Nanobody substitutions against an alpha-D-phosphohexomutase C-terminal domain

The target is the alpha-D-phosphohexomutase C-terminal domain-containing protein from an Actinomycetes bacterium.

Target sequence: MLAEITAYFKKPLSIILEDLFAKYGRRFISKRLDLELSQDKKKSLMERLKNDPPENIIDLQVNKTIDIDGVKFILEEGSWLLARPSGTEPIVRIYLETDQLGKLEDLEAYAKHLLS

Starting nanobody, numbered sequentially along the chain: EVQLVESGGGLVQPGGSLRLSCAASGVTGSIVSGGWFRQAPGKGREFVATHYRDGYDERTNYADSVKGRFTISRDNAGNSVYLQMNSLRAEDTAVYYCLFFVRKRSSPRTETLYWGQGTQVTVSS

Predicted complex (target, then binder):
Amino acid sequence: MLAEITAYFKKPLSIILEDLFAKYGRRFISKRLDLELSQDKKKSLMERLKNDPPENIIDLQVNKTIDIDGVKFILEEGSWLLARPSGTEPIVRIYLETDQLGKLEDLEAYAKHLLS
Amino acid sequence: EVQLVESGGGLVQPGGSLRLSCAASGVTGSIVSGGWFRQAPGKGREFVATHYRDGYDERTNYADSVKGRFTISRDNAGNSVYLQMNSLRAEDTAVYYCLFFVRKRSSPRTETLYWGQGTQVTVSS
Repeated sequence: MLAEITAYFKKPLSIILEDLFAKYGRRFISKRLDLELSQDKKKSLMERLKNDPPENIIDLQVNKTIDIDGVKFILEEGSWLLARPSGTEPIVRIYLETDQLGKLEDLEAYAKHLLS
Repeated sequence: EVQLVESGGGLVQPGGSLRLSCAASGVTGSIVSGGWFRQAPGKGREFVATHYRDGYDERTNYADSVKGRFTISRDNAGNSVYLQMNSLRAEDTAVYYCLFFVRKRSSPRTETLYWGQGTQVTVSS
């Protein structure tokens, strides 16, 4: 147990990440969206996400919601969505990560739908 | 079962116009948004436009590349979404996919995404 952890610490981070992807058979892809939204709609959206979070996003169950700096939804199978409002600009930044291009496309559609 | 069918694609010269339609059938709930993505050869799907309507809350969004040229709309019942495409350019050539988000009464905290099968738009001299 400790020997494997020590071996990973002797490798560059990029190699450690490649080893983990190969070991678990999945690669994750990410996307950032900068969406314009009025300050009133931004505030209303963030309050709704915090106080009445969805149980599912697309066909992925929400396993955990974190609302410390914006609202982050941890989804099943390691996918996640983070909505992070700009403090001064009428912009909400959306960060997406998932293990399949089709899921990423669905999550982007959800983000556009959510912040429309 | 919900099905989405796009129509209105075709071949058009640069500067021309097309109007895409997407009709939903089998919906057992309310369609809260409709939209369009497109996919050019060798590329991933990219956002084109969305129309959101939930009560009095109504909003449209467009990709920067189509703003001022494309207009999204929905019929009064909300079961169809349209994309009016004006001043078409060669880079608008793609398969256009419609999508709907449906809020079912049995699952009001879940909005289900449905994609259409796609319609080809070709802008060529």

All structures and binding changes here are computed predictions, not laboratory measurements.

1. The variant with S to D at position 33, in CDR1, is predicted to bind worse than the starting design. D33 keeps the serine's hydrogen bond to target H113 and adds one to target S116, but binder V32, R45 and T50 lose contacts. A carboxylate may fit poorly so near the target's acidic C-terminus. The starting design remains the incumbent.

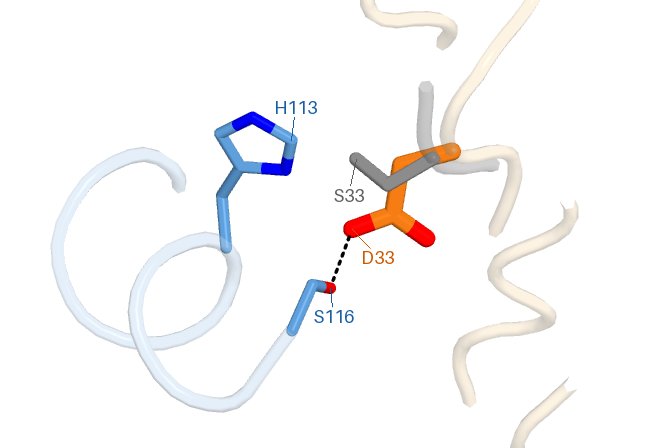
S to D at position 33 beside target H113 and S116, with the old side chain gray, the new one orange and target residues blue. The close-ups each come from a single predicted structure, whose polar contacts are dashed; the text goes by what most predictions agree on, which may be fewer bonds.

2. Carrying L to V at position 99, F to L at 101 and E to G at 111, the binder falls far below the incumbent in predicted binding. No reliable pose emerges. In CDR3, L99 only grazes the target, but F101 lies against target A109, Y110 and H113, and E111 hydrogen-bonds to that histidine. Shrinking both plausibly undermines the grip on this helix.

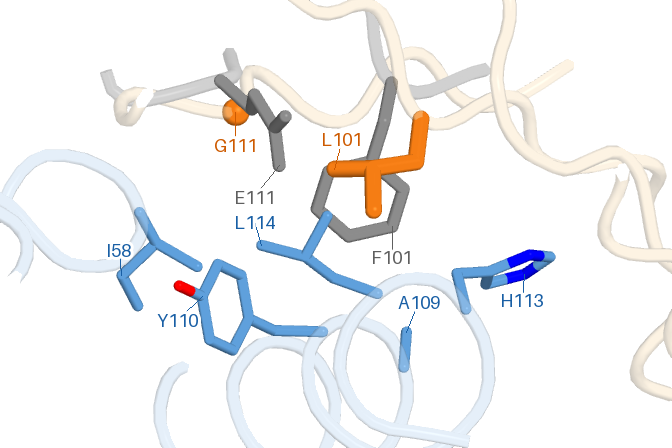
F to L at 101 and E to G at 111, with target A109, Y110 and H113.

3. Calculations indicate that G to S at position 29 is about neutral toward complex formation. Neither residue makes a lasting target contact from this CDR1 site, so the substitution is not kept.

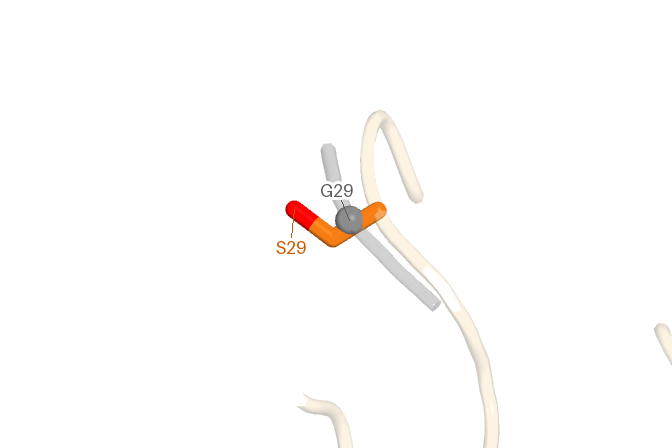
G to S at 29, with no target residue close enough to draw.

4. The variant with S to I at position 33, R to E at 59 and T to N at 110 is expected to bind far less avidly than the incumbent. Its placement is uncertain. Isoleucine cannot replace the serine's hydrogen bond to target H113, and glutamate reverses a CDR2 charge beside target K41 and S116. Either could be responsible; T110 only brushes target N56.

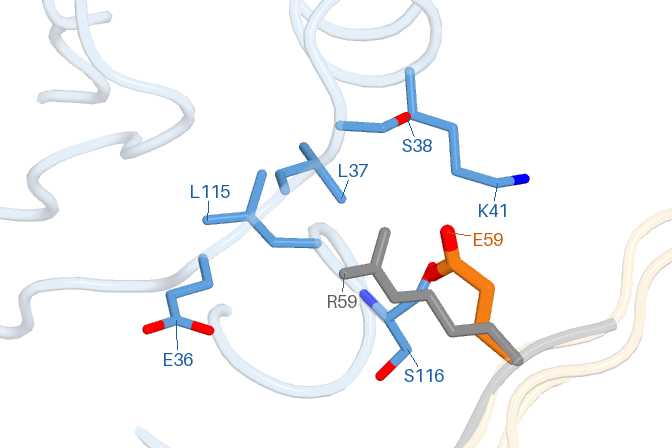
R to E at 59, overlaid on the earlier pose near target E36, K41 and S116.

5. With S to D at position 30, D to S at 57 and T to K at 110, predicted affinity is higher. Position 30 stays out of contact, and S57 gives up a salt bridge to target K41. The longer K110 lies along target E55 and N56, while binder R109 trades its hydrogen bond to target P53 for a backbone one with E55. Lysine plausibly suits this acidic loop, though its contribution is not isolated. This variant becomes the incumbent.

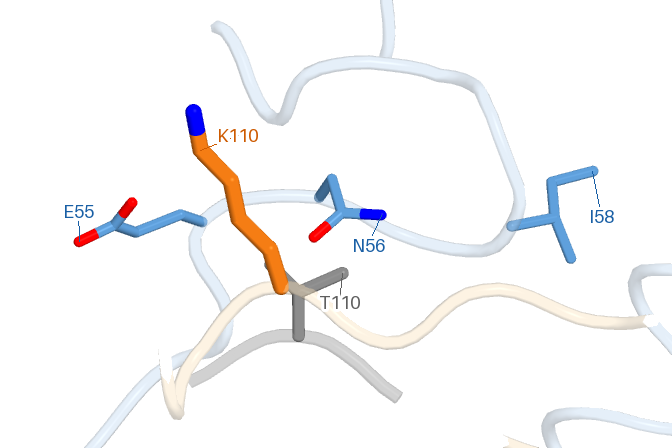
T to K at 110, with target E55, N56 and I58.

6. The variant with V to I at position 32, F to Y at 101 and K to Q at 110 is predicted to bind far worse. It finds no dependable pose. Tyrosine adds a hydroxyl to the ring resting on the target helix, glutamine removes the charge near target E55, and isoleucine adds bulk near target H113. Even these modest changes seem poorly tolerated together.

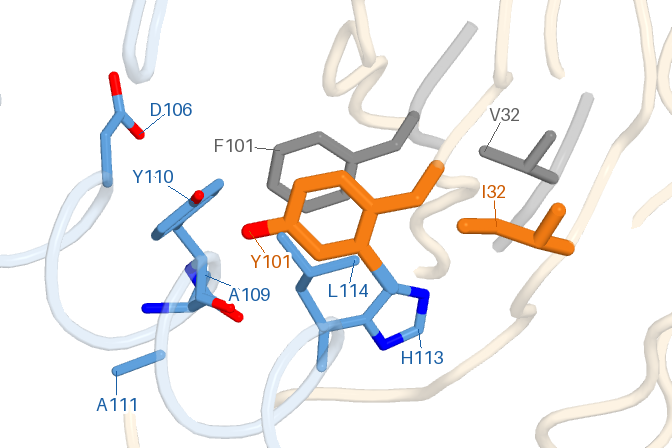
F to Y at 101 and V to I at 32, with target A109, Y110 and H113.

7. Bearing Y to T at position 52, R to L at 59 and L to V at 113, the binder greatly underperforms the incumbent in the predictions. In CDR2, T52 hydrogen-bonds to target S116 but loses the tyrosine's contact with target H113, and L59 loses a hydrogen bond to the S116 backbone. In CDR3, V113 keeps target D106 and adds I58. Weaker cover of the histidine, where binder S33 also loses packing, may contribute.

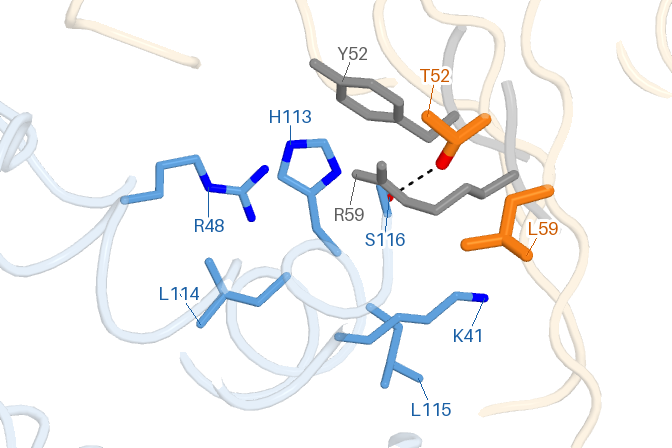
R to L at 59 and Y to T at 52, with target R48, H113 and S116.

8. Calculations indicate that S to R at position 33, F to N at 101 and L to R at 113 strongly disfavor complex formation. No pose is trustworthy. Arginine may crowd target H113 where serine fits, and asparagine offers the helix little nonpolar surface. Any attraction between binder R113 and target D106 appears insufficient.

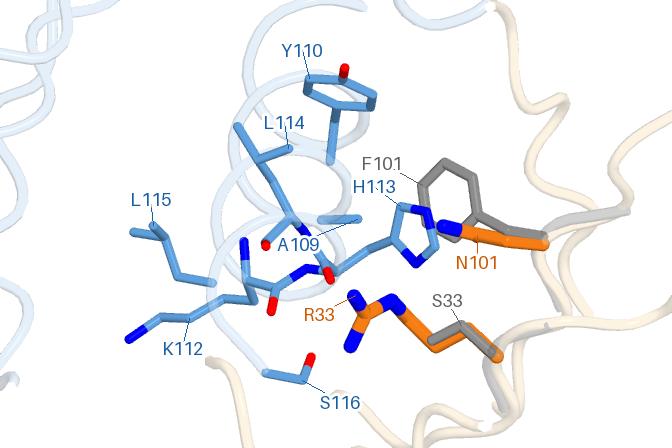
S to R at 33 and F to N at 101, overlaid on the earlier pose near target A109, Y110 and H113.

9. The variant with F to E at position 101, R to Y at 109 and L to N at 113 is expected to bind much less avidly. It has no convincing placement. Tyrosine cannot reproduce the salt bridge from CDR3's R109 to target D52, and the other substitutions make nonpolar helix contacts polar, so both patches probably suffer.

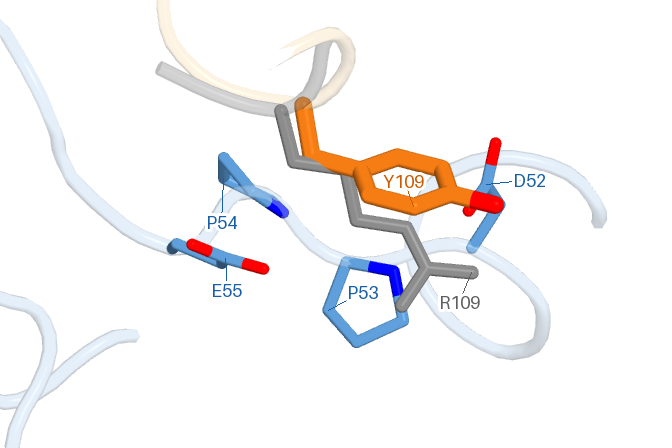
R to Y at 109, overlaid on the earlier pose near target D52, P53, P54 and E55.

10. Once V to T at position 32, T to D at 50 and R to G at 59 are in place, predicted affinity is far lower. T32, like valine, only grazes target H113. In CDR2, D50 loses the hydrogen bond to target S116 and scarcely reaches target K112, while G59 makes no lasting contact. Binder S33 and Y52 also stop packing against the histidine, suggesting a loosened hold on the target's end.

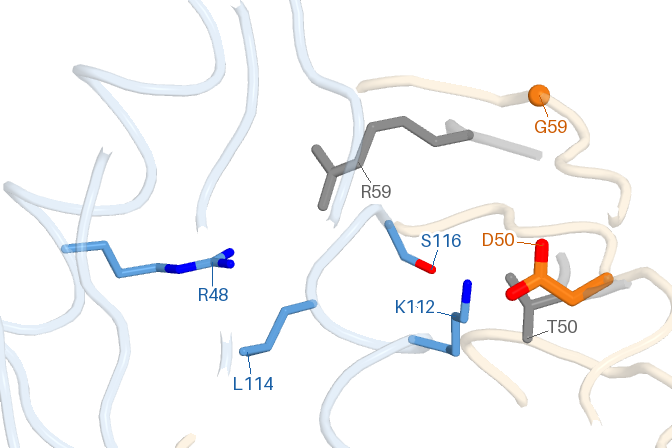
R to G at 59 and T to D at 50, with target R48, K112 and S116.

11. The variant with E to L at position 111 is predicted to bind about equally. Leucine still rests on target H113 without the glutamate's hydrogen bond, so that bond appears dispensable. Binder F101 and L113 gain contact with target I58, perhaps offsetting losses elsewhere. The incumbent keeps E111.

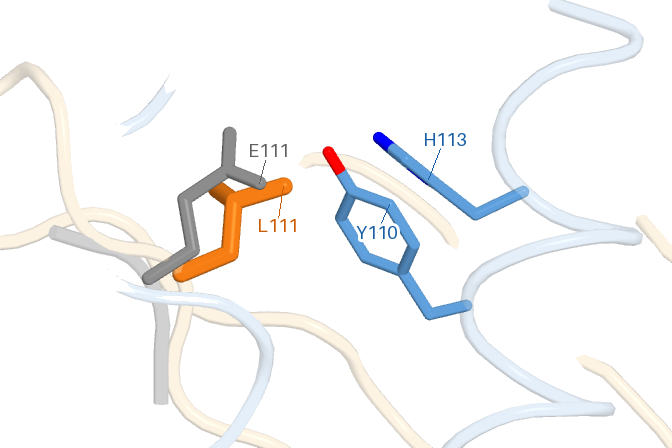
E to L at 111, with target Y110 and H113.

12. With K to R at position 110, E to F at 111 and L to K at 113, the binder underperforms the incumbent in predicted binding. R110 forms a salt bridge with target E55, and K113 does so with target D59 and D106. However, F111 leaves target H113 for L114, and the pose shifts. The new charge pairs apparently do not compensate for the rearrangement.

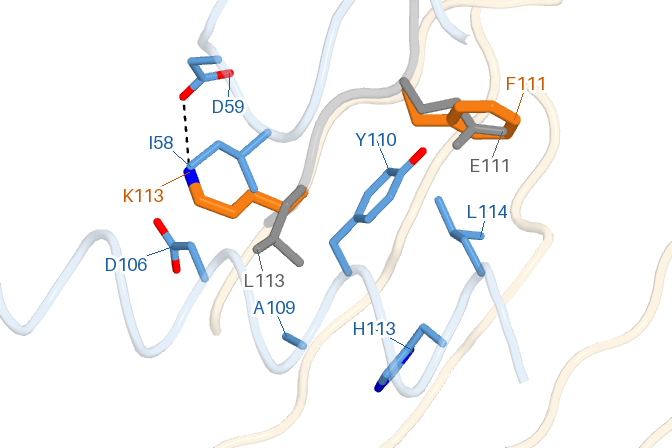
L to K at 113 and E to F at 111, with target D59, D106, H113 and L114.

13. Calculations indicate that R to P at position 59, F to M at 101 and L to F at 113 strongly disfavor complex formation. The pose is unresolved. Proline may distort CDR2, methionine lacks the flat ring that meets the helix, and phenylalanine adds bulk beside target D106. Staying nonpolar at 101 and 113 is not enough in this combination.

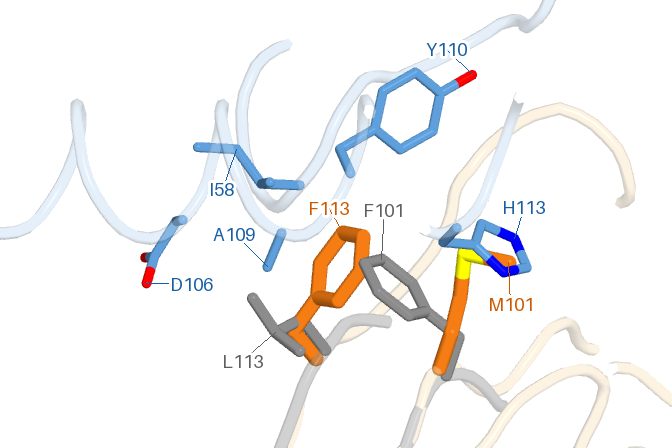
F to M at 101 and L to F at 113, overlaid on the earlier pose near target D106, A109, Y110 and H113.

14. The variant with Y to N at position 56 is expected to bind more avidly and becomes the incumbent. Neither residue at this CDR2 site holds a target contact. Binder V32 replaces S33 in packing against target H113, and binder T50 loses its hydrogen bond, but these shifts do not explain the gain.

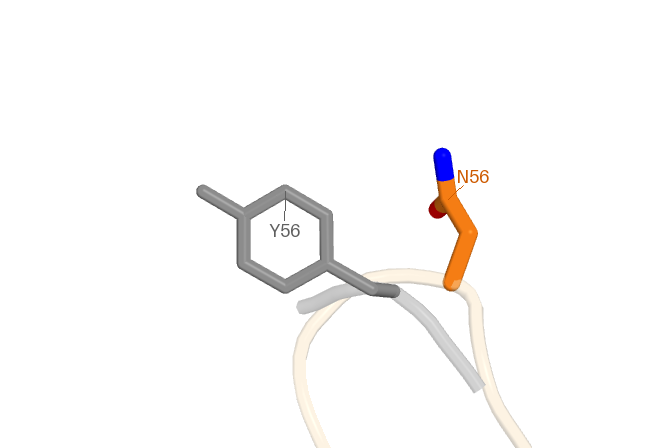
Y to N at 56, with the old binder overlaid on the new pose and no target residue close enough to draw.

15. With Y to A at position 52, F to E at 101 and L to M at 113, predicted affinity is far lower. No credible pose forms. Both aromatic rings touching target H113 are gone, and a charge faces the nonpolar patch at target A109 and Y110, probably mattering more than the conservative methionine.

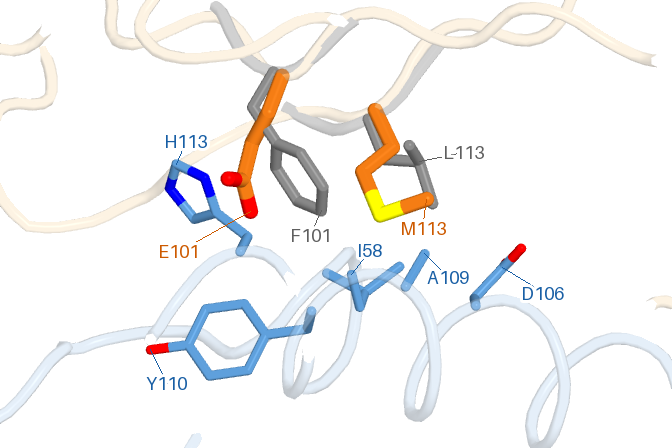
F to E at 101 and L to M at 113, overlaid on the earlier pose near target A109, Y110 and H113.

16. The variant with R to S at position 59 is predicted to bind better and becomes the incumbent. Arginine hydrogen-bonds to the backbones of target E36 and L115 but sits near the like-charged target K41. Serine only brushes target L115 and S116. Relief of repulsion may explain the gain; the earlier replacements also remove this positive charge, but accompanying substitutions obscure their effects.

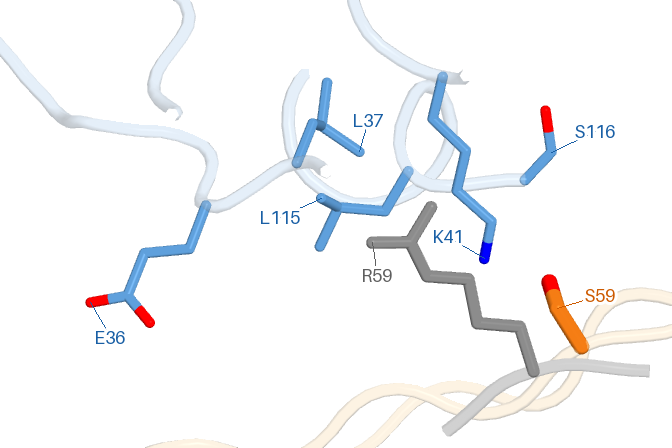
R to S at 59, with target E36, K41, L115 and S116.

17. Carrying G to S at position 29, Y to V at 52 and S to N at 107, the binder outperforms the incumbent in predicted binding and replaces it. V52 keeps target H113 and S116 and adds L115, while CDR3's N107 gains a hydrogen bond to target E55. S29, neutral alone earlier, still makes no contact. The other two are likelier contributors, though neither is isolated.

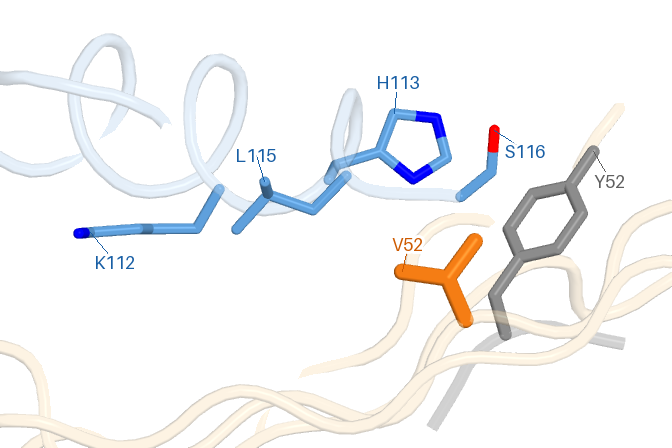
Y to V at 52, with target K112, H113, L115 and S116.

This last variant is the overall best, with a confidently modelled interface and far better predicted binding than the start. It carries S29, D30, V52, N56, S57, S59, N107 and K110.

Final sequence: EVQLVESGGGLVQPGGSLRLSCAASGVTSDIVSGGWFRQAPGKGREFVATHVRDGNSESTNYADSVKGRFTISRDNAGNSVYLQMNSLRAEDTAVYYCLFFVRKRSNPRKETLYWGQGTQVTVSS

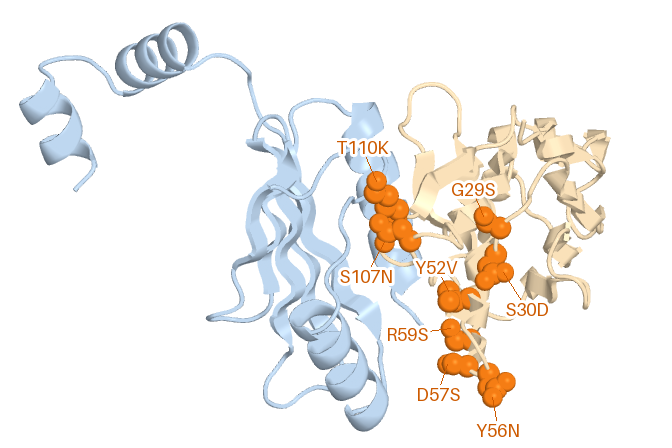
The final complex, with the target pale blue, the binder pale orange and side chains differing from the start as orange spheres.

The predictions favor a nonpolar grip on the target's C-terminal helix. Keep binder F101 against target A109, Y110 and H113: every variant replacing it loses a reliable pose, although none changes it alone. Binder V32, a small hydrogen-bonding S33, and E or L at 111 surround the histidine, while binder L113 meets target D106. Framework F37, R45, F47 and W115 also contact the helix but are untested.

At the target's terminal L115 and S116, the predictions favor a compact nonpolar V52 and a small, neutral S59 on the binder. Along the acidic loop from target D52 to E55, they favor positive R109 and K110 with polar N107. They argue against aspartate at binder position 33, arginine at 59, and combinations that gain salt bridges while displacing the contacts around target H113.